# Substitutions in a minibinder against a CheY-subfamily response regulator

The target is a two-component response regulator of the CheY subfamily, from Cyanophyceae.

Target sequence: MSHKQILIVDDDDTVRATVEFSLEVTTNWKILTACSGKEGLSLAQSKSPDLIILDVMMPVLDGIEVLQQLRTNISTQKIPVIFLTAKTLTQEQQKLKNLGVQGIISKPFDAINLEKQICLLLDW

Starting binder sequence: SLPLRLYPEADPDDPGRTFTAYVQPEDAPYSADPNNPDLLMQLRLIRTVDDDGNPVVEIYFYDADGNFLERETVLPRDARRAILRGMDRYVNQ

Predicted starting complex, target first:
């Protein structure tokens, strides 16, 4: 029963809403949302969330670029990141895991078990 | 528990308000088709507020053919439990 603050960064309004609702129905966590990589970086710095769920494919500033910037800033460099991705090929997912994230969640995901999946990846 | 995927209903003013969900066997591929022969149950979930402005979730339970079974209104943190009870009541009987 931890109080957690989760930042969801995804430019797709529907995916962002689905992740938010999935966690709302299973947790008491506080959910912050960002519709772009730039907004995500700003909120990560100002709100210091306990976890960032980060979409890989976004326009202008994609998830890999966002991760790189998070890691160069002392205030955000230790925040755990989980990628949210539609990539299904094992080799592509392994490349993402090698970037130093806590895990990957595939789209589409199981809403009832999303919280459990996050907790397993983060050892919460 | 049986897997559950949420499919937002199209609403350009509030894309996160209403979701349809389909209950199917664990070994069946996920499908958003209401005519899926593997379908065991349908749910409709509505994020709204009570008279005092507190967030609540309305849960509509339907059988595989779309016939209404039951409606519950719960706090968001209780919704998972209510969904699982409804699935157990109407699928595993």
């Amino acid at each position: 029963m931890s109080h957690k603050q989760i930042l969801i960064v995804d430019d797709d309004d529907t995916v962002r809403a689905t992740v938010e609702f999935s966690l709302e129905v299973t947790t008491n966590w506080k959910i912050l949302t960002a519709c772009s990589g730039k907004e995500g970086l700003s909120l990560a710095q100002s709100k210091s969330p306990d976890l960032i769920i980060l979409d890989v494919m976004m326009p202008v500033l994609d998830g890999i670029e966002v991760l790189q910037q998070l890691r160069t800033n002392i205030s955000t460099q230790k925040i755990p990141v989980i990628f949210l991705t539609a990539k299904t090929l094992t080799q592509e997912q392994q490349k993402l895991k090698n970037l130093g994230v806590q895990g990957i969640i595939s789209k589409p995901f199981d809403a009832i078990n999303l919280e459990k999946q996050i907790c397993l990846l983060l050892d919460w | 528990s049986l897997p559950l995927r949420l499919y937002p209903e199209a609403d350009p003013d509030d894309p996160g308000r209403t979701f349809t969900a389909y209950v199917q066997p664990e070994d069946a591929p996920y499908s958003a088709d209401p005519n899926n022969p593997d379908l065991l149950m349908q749910l409709r979930l509505i994020r709204t507020v009570d008279d005092d402005g507190n967030p609540v979730v309305e849960i509509y339970f339907y059988d595989a053919d779309g016939n209404f079974l039951e409606r519950e209104t719960v706090l968001p943190r209780d919704a998972r439990r209510a969904i699982l009870r409804g699935m157990d009541r109407y699928v595993n009987q």

All structures and binding outcomes here are computed predictions, and none has been measured.

1. R77N renders the binder neither more nor less potent in predicted binding. In the binder's helix, R77 only grazes target E24 and V25, and asparagine only grazes target T27. Binder P76 loses its contact with target E24 at no evident cost. The starting design is retained.

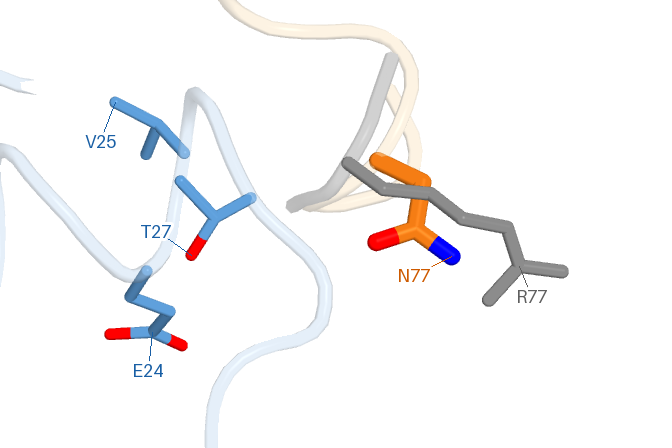
R77N near target E24, V25 and T27, with the old side chain gray, the new one orange and target residues blue. In every panel, a dashed line is a polar contact in that particular model; the description keeps to bonds found in a majority of the models.

2. R5D, compared with the starting design, is predicted to reduce affinity. R5, on the binder's first strand, rests against target P108, whereas the mutant cannot be placed reliably. Repulsion between the new carboxylate and target D110 is one possible cause. Arginine stays.

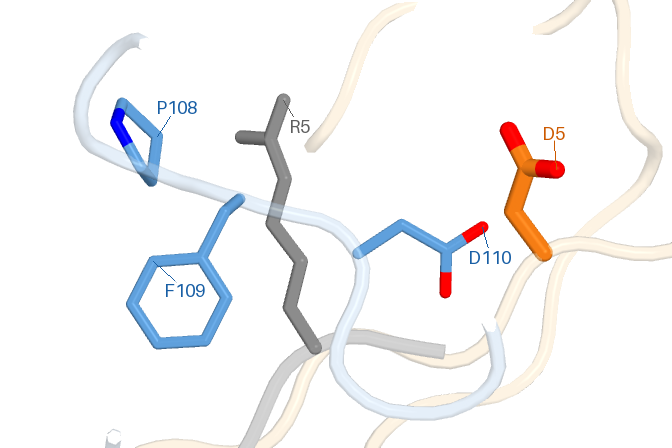
R5D, overlaid on the earlier pose, with target P108, F109 and D110.

3. In the R47S mutant, the binder's modelled hold on the target is far weaker. From the third strand, binder R47 lies against target F21 and forms a salt bridge with target E24. Serine has neither the reach nor the charge for this, which probably explains why no dependable binding mode emerges. It is set aside.

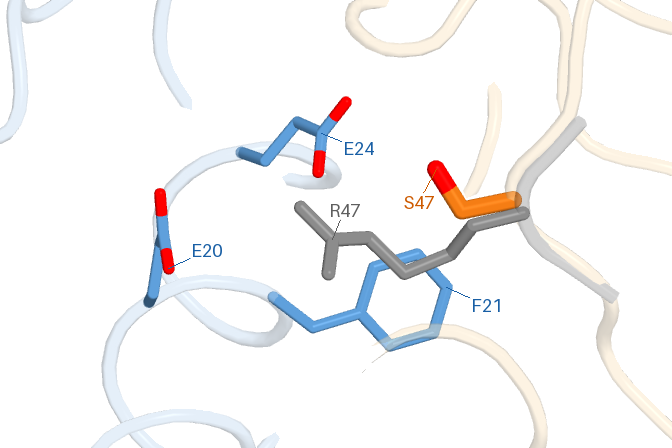
R47S, overlaid on the earlier pose, with target E20, F21 and E24.

4. The I83R change hurts predicted binding. I83 in the binder's helix makes a hydrophobic contact with target I112, and with arginine the binder's placement becomes uncertain. A charged group probably suits this nonpolar contact poorly, and isoleucine is kept.

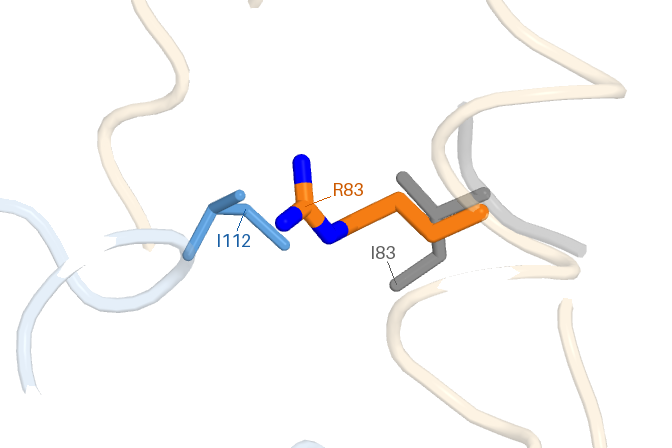
I83R, overlaid on the earlier pose, with target I112.

5. L4K+F19Q+R77V renders the binder far less potent in predicted binding. Binder L4 hydrogen-bonds through its backbone to target D110 and A111 and touches target I112, while binder F19 covers target A17, T18 and F21. Binder R77 is peripheral. The mutant has no reliable docked arrangement. Trading two hydrophobic side chains for polar ones is a plausible cause, but their effects cannot be separated, and all three substitutions are dropped.

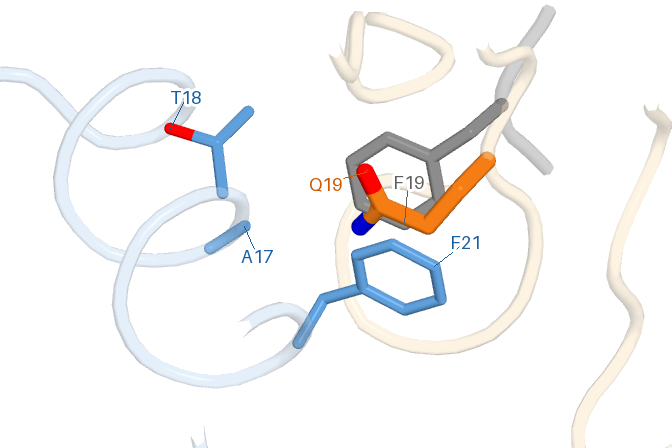
F19Q with target A17, T18 and F21.

6. P76Q, compared with the starting design, is predicted to enhance affinity. The proline rests on target E24, while glutamine only brushes E24 and V25, so local contacts do not explain the gain. The whole binder shifts, however. Its backbone hydrogen bonds to target D110 and A111 pass from L4 to L6, and its R5 meets target D110. The benefit may lie in this new strand alignment. The mutant becomes the best design so far.

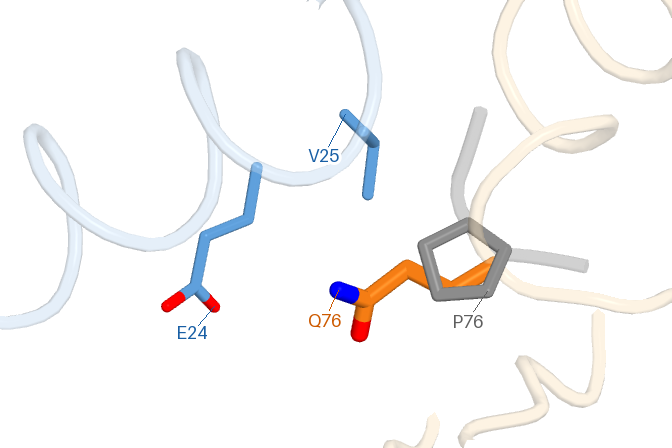
P76Q with target E24 and V25.

7. In the A10Q mutant, the computed hold on the target is weaker. Binder A10 sits against target T14, with a backbone hydrogen bond to target T18, whereas glutamine makes no lasting contact. The binder shifts again, and its L4 takes back the strand hydrogen bonds from L6. Glutamine seems to fit the newer alignment poorly, and alanine stays.

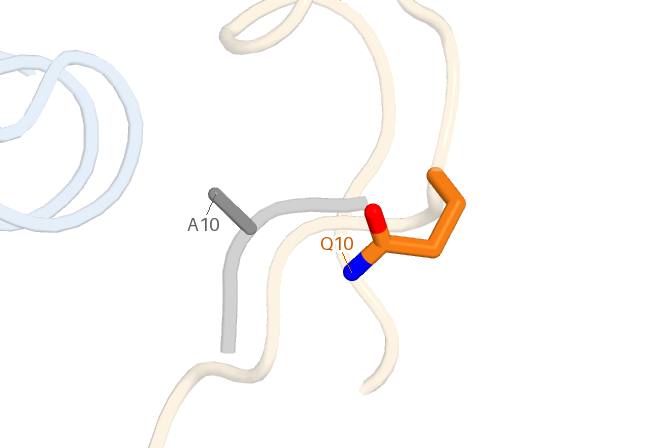
A10Q, with the old binder overlaid on the new pose and no target residue near enough to draw.

8. The P8M change helps predicted binding. Binder P8 touches target T18 and A111, and methionine keeps both while reaching target F21 and S22. Its long, flexible, nonpolar side chain probably fills this space better. Elsewhere, binder Y30 replaces Y7 against target F109 and D110, and binder R80 gains packing against target I112 as binder L6 loses it. P8M is carried forward.

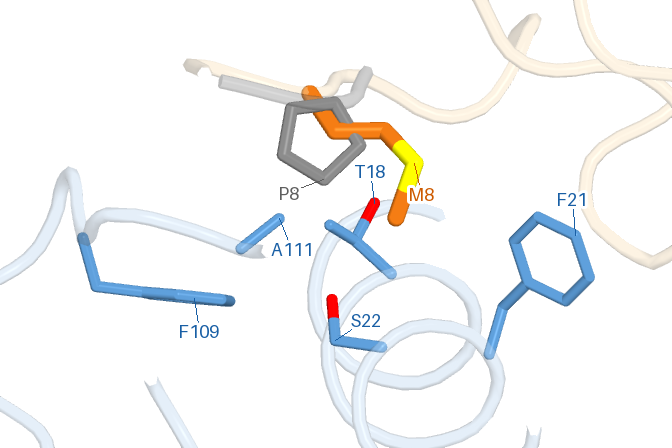
P8M with target T18, F21, S22, F109 and A111.

9. R80A renders the binder more potent in predicted binding. Binder R80 contacts target T26 and I112 and hydrogen-bonds to the latter's backbone, but it also brings a positive charge close to target K116. Alanine keeps only the T26 contact, and binder L6 returns to target I112. Relief of repulsion may outweigh the lost hydrogen bond. R80A is kept.

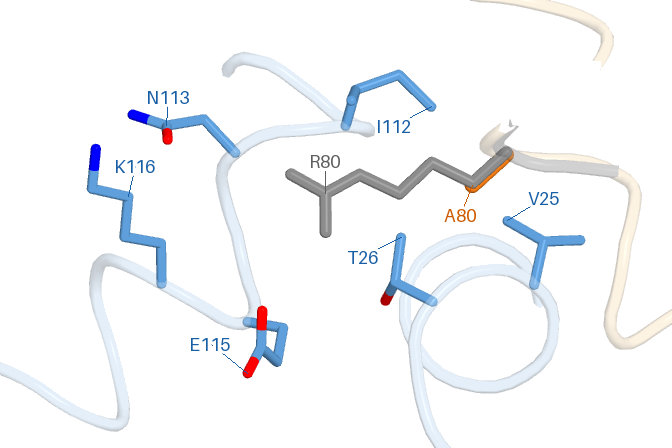
R80A with target V25, T26, I112 and K116.

10. Y30P+A32L+R47K, compared with the best design so far, is predicted to enhance affinity. In a binder loop, P30 keeps the tyrosine's contact with target P108 but gives up target F109 and D110. Binder L32 also reaches P108, where alanine had no stable contact. Binder K47 preserves the arginine's interactions with target F21 and E24. Meanwhile, binder Y7 regains target F109 and D110, and binder R5 forms a salt bridge with D110. Better nonpolar cover of target P108 may contribute, though no single substitution can be credited. All three are carried forward.

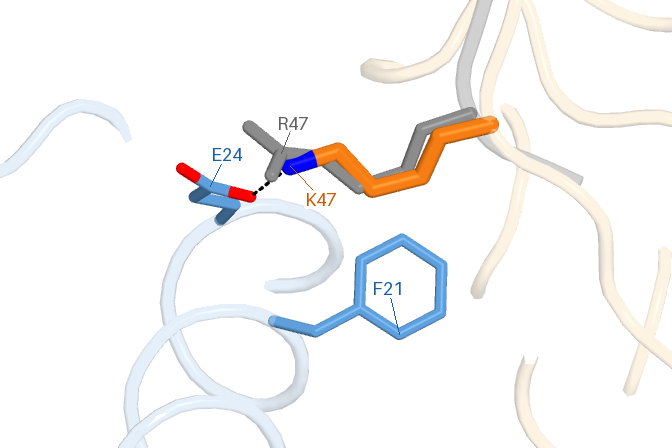
R47K with target F21 and E24.

11. In the Y7I mutant, the modelled hold on the target is essentially unchanged. The tyrosine spans target P108, F109 and D110, while isoleucine reaches only P108. The salt bridge from binder R5 to target D110 also disappears, as does the contact of binder A80 with target V25. These interactions appear dispensable here, but without a gain, tyrosine stays.

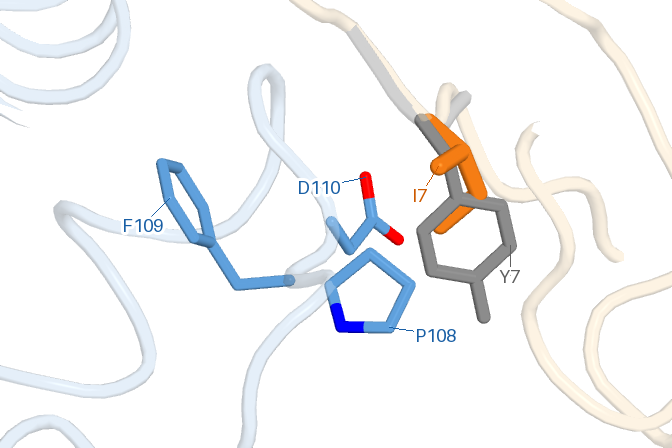
Y7I with target P108, F109 and D110.

12. The A10N+L45S+A79M change greatly hurts predicted binding. Binder N10 keeps the alanine's contacts and adds target A17, and binder M79 adds target F21 to its contact with target V25. However, binder S45 scarcely reaches F21, against which leucine was packed, and binder A80 and L84 lose target V25 and I112, respectively. Lost hydrophobic packing or crowding of the helix could be responsible. None of the three is kept.

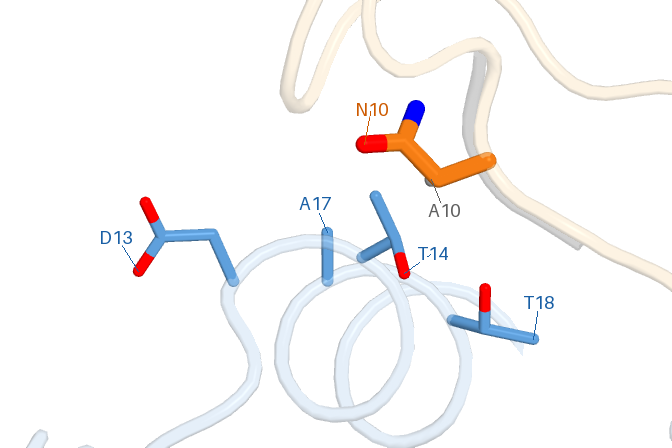
A10N with target D13, T14, A17 and T18.

13. R5K+L32W+A79D renders the binder far less potent in predicted binding. Binder K5 still touches target D110 but lacks the salt bridge, and binder W32 remains on target P108. Binder D79 puts a carboxylate where a methyl group met target V25, and binder L84 loses target I112. Stripping water from a charge beside valine is a likely penalty, although it is not tested alone. The set is discarded.

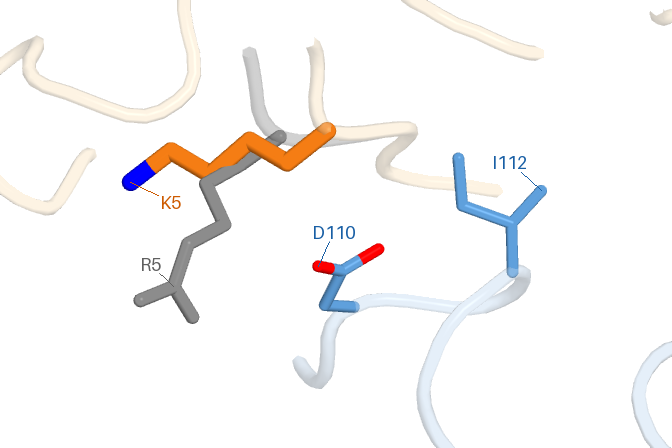
R5K with target D110 and I112.

14. F19I, compared with the best design so far, is predicted to reduce affinity. On the second strand, binder F19 bridges target A17 and F21, while isoleucine reaches only F21. Binder M8 also loses target T18 and S22. Hydrophobicity alone seems insufficient without the breadth of the ring, and phenylalanine is retained.

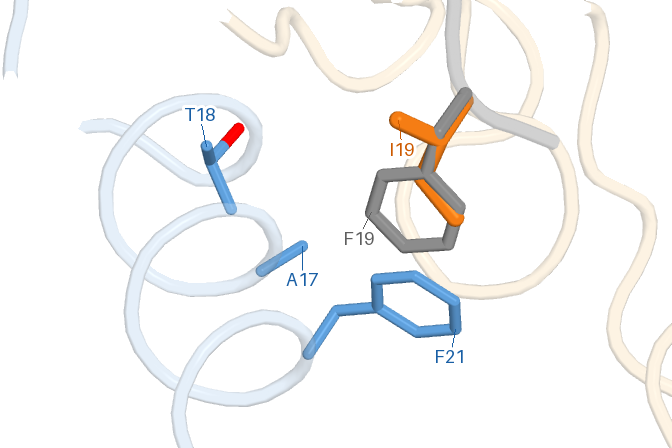
F19I with target A17, T18 and F21.

15. In the Y7V mutant, the computed hold on the target is about the same. Like isoleucine, valine keeps target P108 and gives up target F109 and D110, and binder R5 again loses its salt bridge. A modest nonpolar contact appears sufficient at this position. The best design so far keeps its tyrosine.

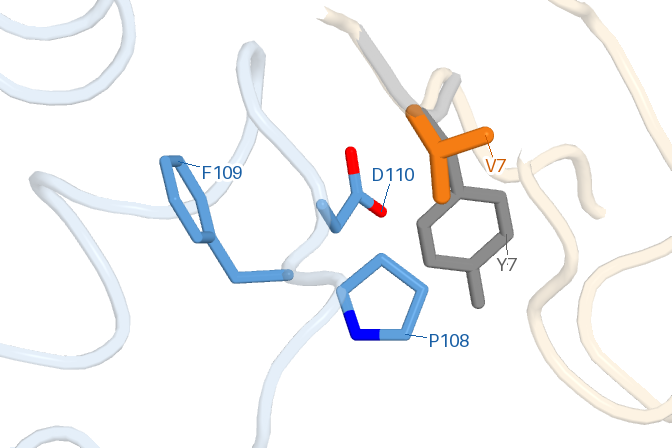
Y7V with target P108, F109 and D110.

16. The S31T+Q76M+M87I change is neutral for predicted binding. With either side chain, binder position 31 merely skims target P108, and position 87 makes no persistent contact. Binder M76 sits more closely against target F21 and E24 than glutamine does, but binder A80 loses target V25. The effects may be small or may cancel, and the set is not adopted.

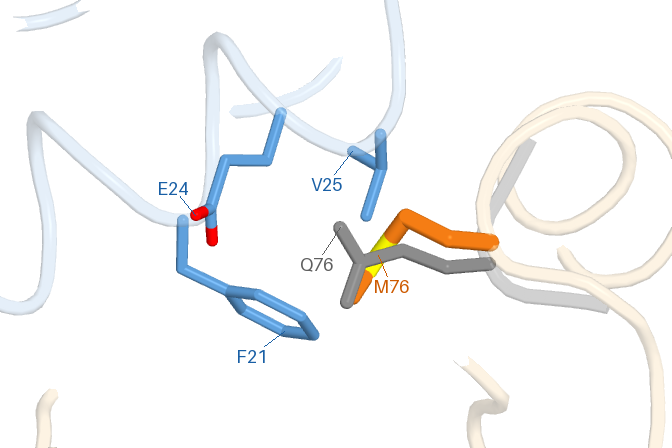
Q76M with target F21, E24 and V25.

17. K47R leaves the binder neither more nor less potent in predicted binding. Both side chains lie against target F21 and pair their charge with target E24, though binder A80 loses target V25 in the mutant. This reversal suggests that the gain in mutant 10 comes from one or both loop substitutions. Lysine stays.

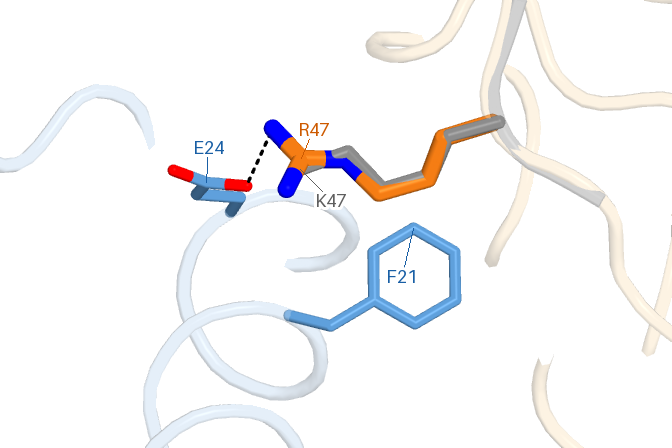
K47R with target F21 and E24.

The best design overall is mutant 10, which carries P8M+Y30P+A32L+R47K+P76Q+R80A. It has a confidently modelled interface and is predicted to bind far better than the start.

Final binder sequence: SLPLRLYMEADPDDPGRTFTAYVQPEDAPPSLDPNNPDLLMQLRLIKTVDDDGNPVVEIYFYDADGNFLERETVLQRDAARAILRGMDRYVNQ

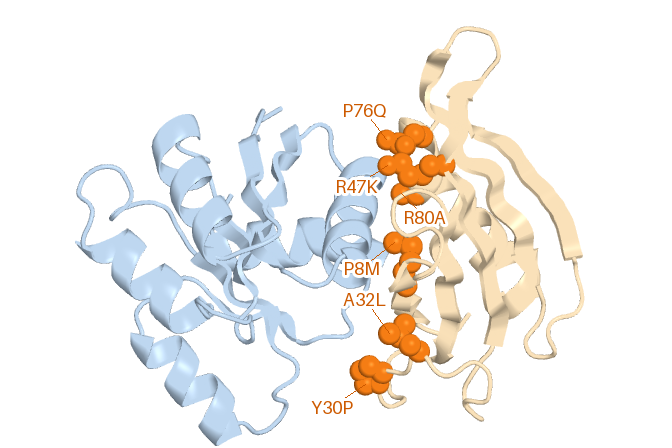
The final complex, with the target pale blue, the binder pale orange and side chains that differ from the start as orange spheres.

The predictions favor a binder that surrounds target F21 and its helix with hydrophobic side chains: methionine at position 8 and an aromatic ring at 19, supported by binder L45 and V57. Binder position 47 calls for a long, positive side chain, either lysine or arginine, that covers target F21 and pairs with target E24.

Along target P108 to I112, they favor backbone hydrogen bonds from binder L6 to target D110 and A111, an alignment seen with binder Q76 and A10. Binder P30 and L32 are favored as a pair against target P108, while position 7 accepts tyrosine, isoleucine or valine. The preferred binder helix presents alanines at 79 and 80 to target V25, keeps I83 and places L84 against target I112.

In the binder, the predictions argue against aspartate at 5, glutamine at 10, loss of the ring at 19, serine at 47 and arginine at 80 or 83. A small polar residue at 45 and a bulky or charged one at 79 are also suspect, though that evidence comes only from combined substitutions.